Engineer: I have two sequences here. The first is the target, PHF5-like protein from Giardia intestinalis.
Target: MNSLQVCRGYTGSFVGHVCSSCEGRCVSCEASERGAASCRVAQICRVCSQRPRRACVLCGLPGTTLAYYCERCVMLEKDRDGCPVRISE
The second is a 67-residue minibinder, our first template.
Starting binder: SARRNVEIIRNYVRPAQRDLKYANVNVVKDMIEILEEIRETTTDAQILRDAIELIRLLREILARLQQ

Backbone model:
């Protein structure tokens, strides 16, 4: 059993966030951004939006930076793969 | 960071200005809240100008979405 799973639920109209420790990491590939790139905000499903306010998509700690997909993942259409929130248990 | 938030929000606003189907009320409201926090805390003049402009654009989009 994996300690973390990816939600993949139907993305609704809710913004995801990342904490300061996870800032700079794409929510899909988790790779750090290496230069200036166009990023696309990551949306999360309604169930995950009911987590604590601004809970990080990757680790669950609160954050103020918008969750995002890096340019490469946008070009590969990974932003269409459903809610990116990591779920434990 | 404030600069990353501004960049991400601008990338959202650009297509939404052209076609409201790319905009969502809850996303727009969240982005306005984040920009207002940046406006109140940033010490960078360019980030401040960007935040003010984006708040105006997002409020316009929000008004159109709520018609």
Where do they meet?

Analyst: On a patch of target loops. Its V41, L66 and Y68 offer a nonpolar surface, E23 carries negative charge, R53 and R54 carry positive charge, and S13 to V15 form a further edge. The binder covers this with its first loop and first two helices. S1 and R4 sit near E23 and T65, N5 hydrogen-bonds to the backbone of T64 and L66, and I8, I9, M31 and I34 cover the nonpolar part. E33 and E37 form salt bridges with R53 and R54. Structures and binding effects alike are computed; they are plausible, but nothing here has been measured.

Engineer: Start with N11T, on helix 1. What does the smaller side chain do?

Analyst: N11T is predicted to be tolerated, with no real change in binding, so the template stays. N11 only grazes the target's S38 and C39, and T11 does the same. N5 loses its contact with L66, though its hydrogen bonds remain. With so little contact at position 11, a small effect is unsurprising.

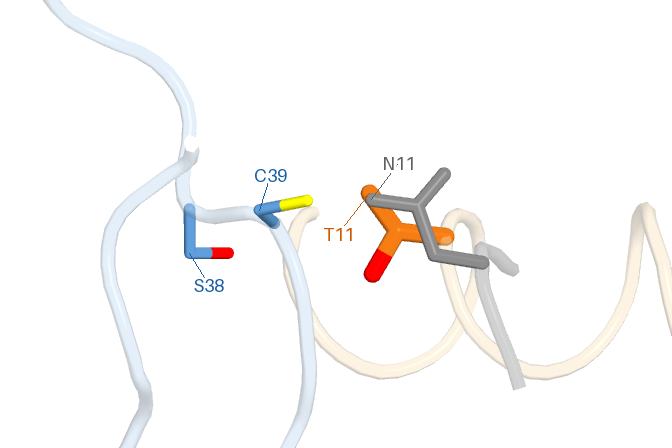
N11T beside target residues S38 and C39, with the old side chain in gray, the new one in orange and the target in blue. Dashes in these pictures mark polar contacts in a single prediction; the text goes by what most predictions agree on, which may be fewer bonds.

Engineer: Next is M31I, on helix 2. M31 rests against the target's V41. Does a branched side chain serve as well?

Analyst: About equally well by the score, and the template is kept. I31 has no lasting contact with the target, and N5 again loses L66, but N11 gains a hydrogen bond to the backbone of S38. The gain may offset the losses.

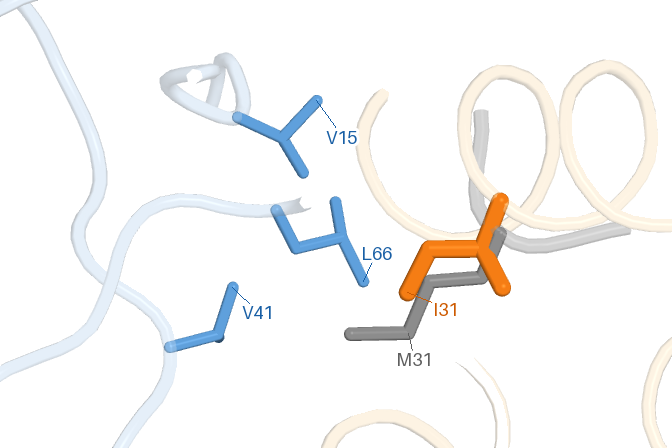
M31I, with target residues V15, V41 and L66.

Engineer: Then N5H, on helix 1. Histidine can also hydrogen-bond. Is that enough?

Analyst: No, N5H is predicted to be highly damaging, and it is dropped. N5 holds the backbone of T64 and L66 and also touches the L66 side chain. With H5, the model can't place the binder reliably, so there are no new contacts to read. Histidine's bulkier ring may not fit where the compact amide does.

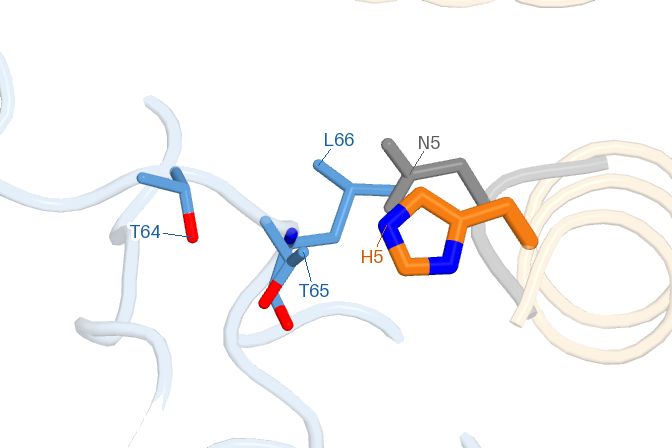
N5H, with target residues T64, T65 and L66.

Engineer: Back to position 31, this time with a charge: M31R.

Analyst: This variant is predicted to bind far more weakly, and the template stands. M31 sits against V41, with L66 close by. No trustworthy pose emerges for R31. A likely reason is that a positive charge is costly to bury against nonpolar residues.

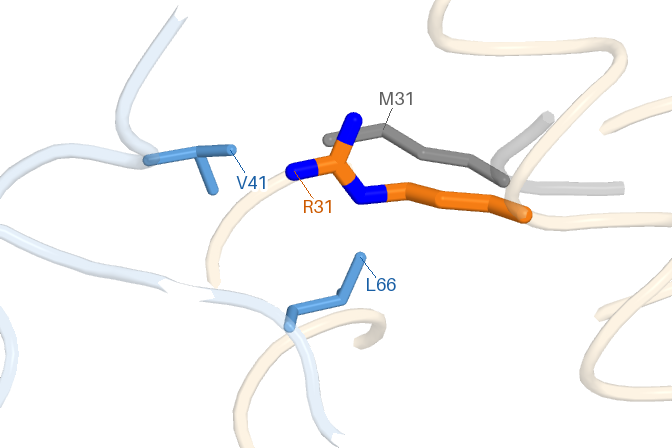
M31R, with target residues V41 and L66.

Engineer: Now a double variant on helix 1, N5V+E7W. E7 has no steady contact in the template.

Analyst: The pair is inferior by the score and is not carried forward. Valine can't make the side-chain hydrogen bonds that N5 makes to T64 and L66, which probably contributes. The predicted placement is too uncertain to show what W7 does, and the two effects can't be separated.

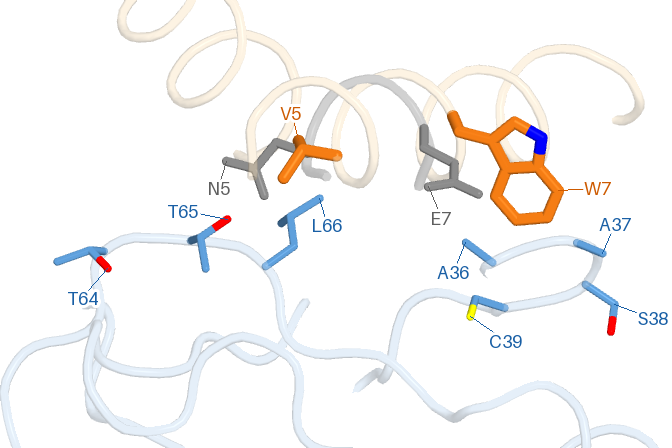
N5V and E7W, with target residues A36, A37, S38, C39, T64, T65 and L66.

Engineer: Another pair, E7Q+E33H. The binder's E33 is on helix 2, facing the target's R53.

Analyst: Together they are predicted to be damaging, so the template remains. Q7 gains a contact with the target's A36, while H33 loses the salt bridge to R53 and finds nothing steady instead. Losing a negative charge opposite an arginine is a plausible cause, though neither substitution is tested alone.

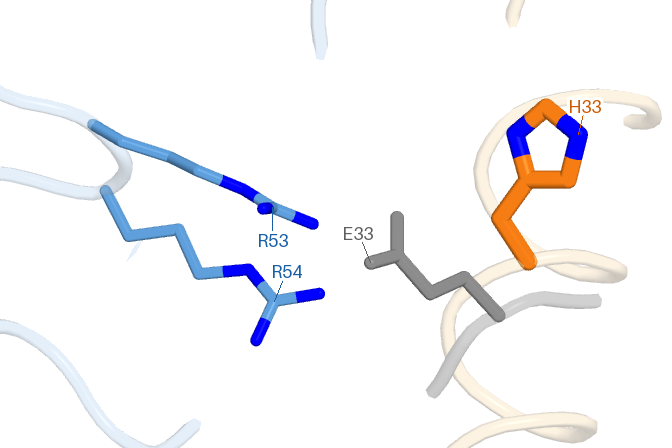
E33H, with target residues R53 and R54.

Engineer: What about R4D+N5K, two neighbors on helix 1 that both change charge?

Analyst: That variant is predicted to bind much more weakly, and it is set aside. R4 lies along E23 and T65, and N5 makes its backbone hydrogen bonds next door. The new interface can't be modelled with confidence. D4 would put a negative charge near the target's E23, which may repel it, but K5 could be equally to blame.

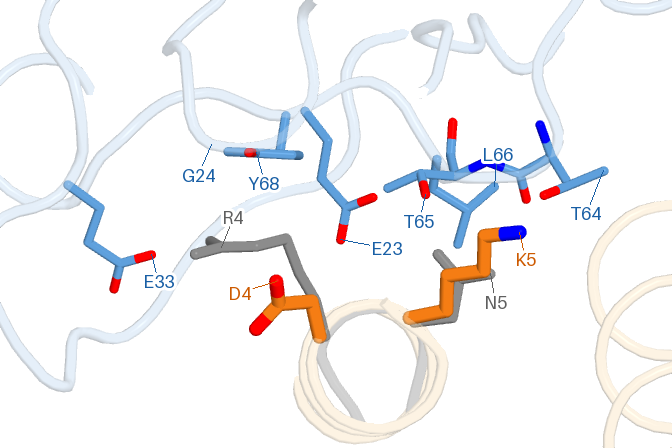
N5K and R4D, the variant laid onto the earlier design's pose, with target residues E23, G24, E33, T64, T65, L66 and Y68.

Engineer: And R4Y+N11T, which puts an aromatic ring at position 4?

Analyst: The score barely moves, so the template is unchanged. Y4 keeps E23, adds G24, A36 and Y68, and hydrogen-bonds to the backbone of the target's E33. T11 still only brushes the surface, and N5 loses L66. Tyrosine evidently can make contacts here, but the richer list brings no predicted gain, and the contacts don't say why.

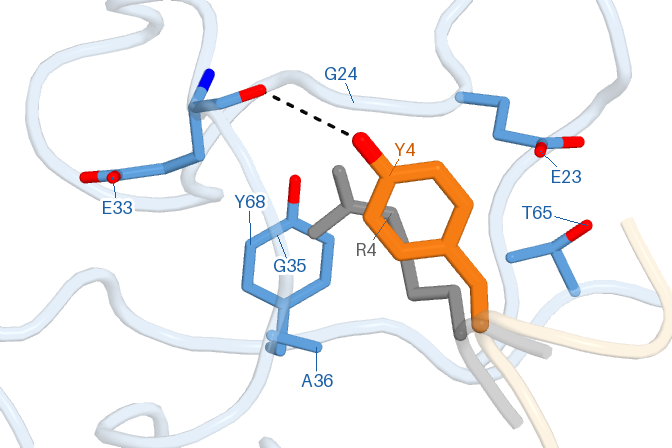
R4Y, with target residues E23, G24, E33, G35, A36, T65 and Y68.

Engineer: Next, N24D+I34L. N24 is in the loop before helix 2, near S13, and I34 is on helix 2 against L66.

Analyst: This pair is superior by the score, and both substitutions enter the template. N24 hardly meets S13, whereas D24 hydrogen-bonds to it and rests against it. L34 keeps the contact with L66, although N5 loses its own. The new polar contact with the serine may help, but the leucine's share is unknown.

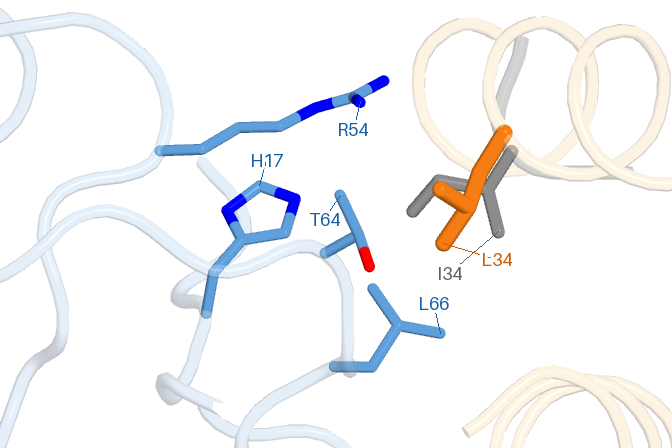
I34L, with target residues H17, R54, T64 and L66.

Engineer: From that template, D24F+E33R. One replaces the new aspartate, the other reverses the charge at 33.

Analyst: The pair is predicted to be severely damaging, and D24 and E33 stay. D24 gives up its hydrogen bond to S13, and E33 its salt bridge to R53. The model offers no dependable pose for the result. R33 would face R53 with like charge, a probable source of repulsion, but F24 may also contribute.

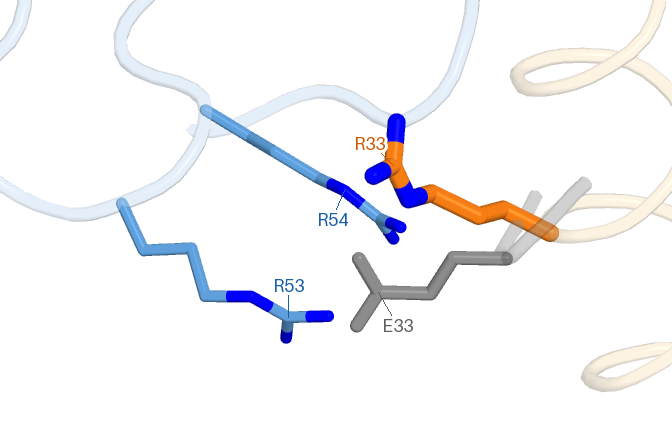
E33R, the variant laid onto the earlier design's pose, with target residues R53 and R54.

Engineer: Then L34Y, a single substitution. Could a larger ring cover L66 better?

Analyst: It is predicted to bind far more weakly, so L34 stays. Y34 does still touch L66, and N5 even regains L66 and a hydrogen bond to T65. Elsewhere, S1 loses its hydrogen bonds to E23 and T65, and R4 moves from E23 to Y68. The bulkier ring may disturb how the binder sits, but the contacts alone don't account for so large a drop.

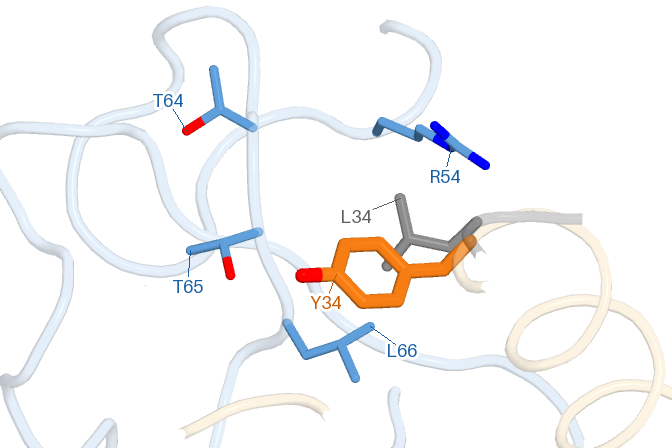
L34Y, with target residues R54, T64, T65 and L66.

Engineer: N26L is next, on helix 2 beside S13.

Analyst: N26L is predicted to be neutral, and the template doesn't change. L26 keeps S13 and adds the target's F14, while D30 gains a hydrogen bond to H17. Extra nonpolar contact at this edge seems to add little.

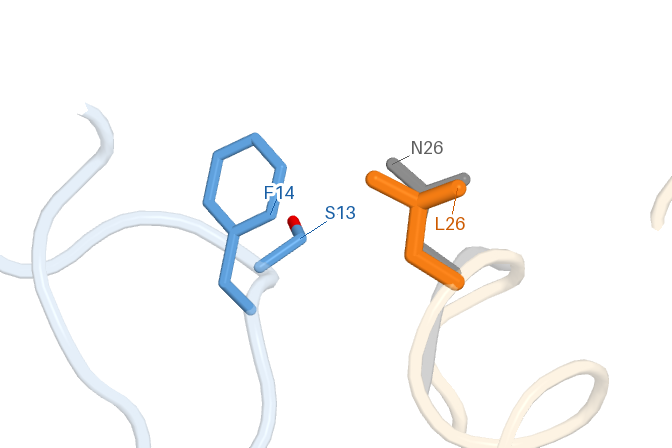
N26L, with target residues S13 and F14.

Engineer: Now N11P+M31L. In this template N11 hydrogen-bonds to the backbone of S38, and M31 touches V41.

Analyst: The pair is predicted to be advantageous, and both substitutions are carried forward. P11 gives up the hydrogen bond and rests on A37. L31 moves from V41 to L66. V27 gains S13, while Y12 loses V41. Both new side chains are nonpolar and meet nonpolar residues, which may be why they suit the site, but the credit can't be divided.

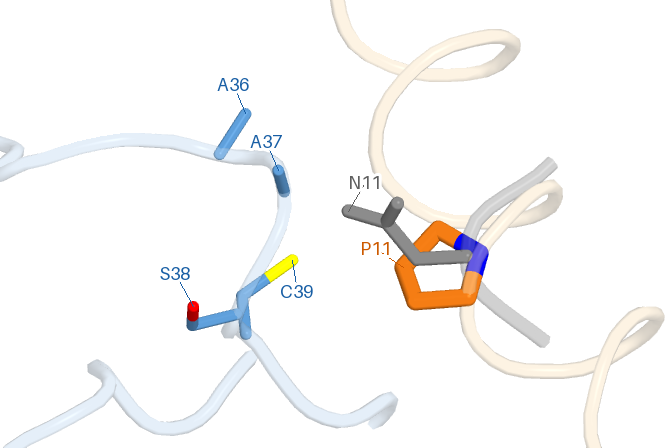
N11P, with target residues A36, A37, S38 and C39.

Engineer: D30Q next, on helix 2. D30 lies against V15. What does removing its charge do?

Analyst: D30Q is predicted to bind more tightly, and it joins the template. Q30 still covers V15 and now hydrogen-bonds to the backbone of S13 and V15. N5 also gains T65, while D24 and V27 each lose a contact. The longer, uncharged amide probably suits this exposed backbone better than the acid.

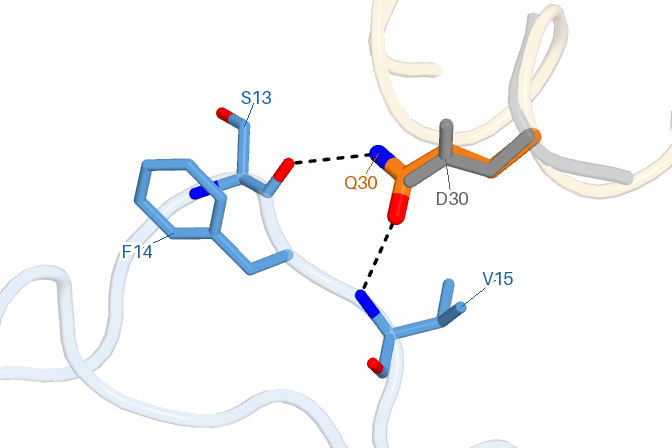
D30Q, with target residues S13, F14 and V15.

Engineer: L31H returns to position 31 with a polar ring.

Analyst: By the score it is inferior, and L31 is retained. H31 touches both V41 and L66, one more residue than L31 does, so contact number is not the issue. Placing a polar ring against nonpolar neighbors is the likelier cost. N5 also loses T65.

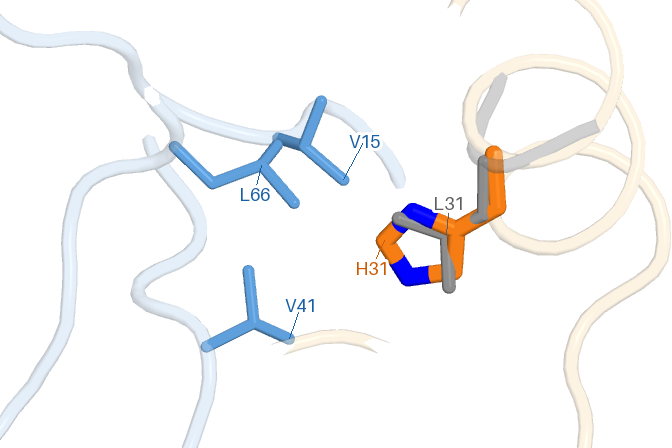
L31H, with target residues V15, V41 and L66.

Engineer: And I8M+Q30Y? I8 is on helix 1, against C39, V41, L66 and Y68.

Analyst: This variant is predicted to be highly damaging, so I8 and Q30 remain. M8 keeps C39, L66 and Y68 but loses V41. Y30 trades the backbone hydrogen bonds for ones to H17 and R54. Meanwhile E33 and E37 lose their salt bridges to R53. Those lost charge pairs may explain much of the drop, though the contacts can't say which substitution is responsible.

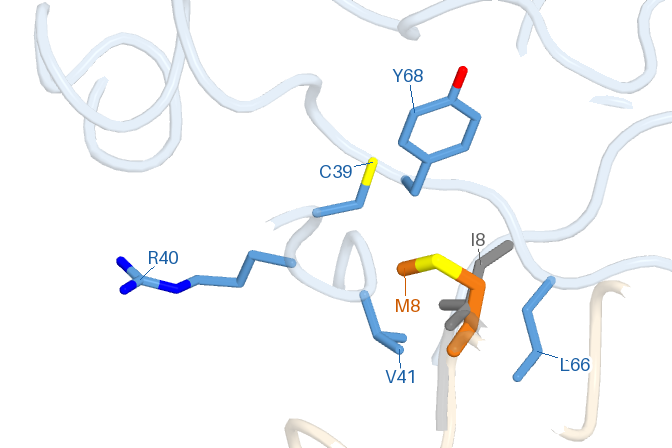
I8M, with target residues C39, R40, V41, L66 and Y68.

Engineer: That ends the series. Which design stands?

Analyst: The one with N11P, N24D, D30Q, M31L and I34L, predicted to bind far more tightly than the starting binder.
Final binder: SARRNVEIIRPYVRPAQRDLKYADVNVVKQLIELLEEIRETTTDAQILRDAIELIRLLREILARLQQ

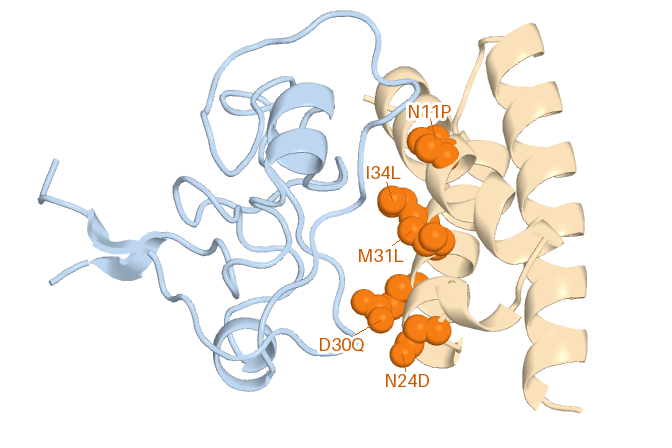
The whole final complex, with the target in pale blue, the binder in pale orange, and the side chains that differ from the start as orange spheres.

Engineer: So what does this target want from a binder?

Analyst: The predictions favor a nonpolar center with polar and charged contacts around it. At the center, I8, I9, L31 and L34 cover L66, and I8 also reaches C39, V41 and Y68. Position 31 accepts methionine or isoleucine about equally and does well with leucine, though that gain came alongside N11P. Arginine and histidine both do badly there. At 34, leucine is favored over tyrosine, even though tyrosine also reaches L66.

Position 5 calls for a compact side chain that hydrogen-bonds to the backbone of T64 and L66. Asparagine does this; histidine alone is predicted to be very damaging, and the variants with valine or lysine also fail, each with a second substitution. At 30, glutamine suits the backbone of S13 and V15 better than aspartate does. D24 appears useful beside S13, but it was never tested alone.

Opposite R53 and R54, the predictions favor keeping the acids E33 and E37. Both variants that replace E33 score worse, though each carries another substitution. Near E23, arginine or tyrosine at position 4 seems acceptable, while an acid is a doubtful choice. Above all, a longer contact list is no guarantee: Y4 and L26 add contacts without a predicted gain, and H31 adds one and still scores worse.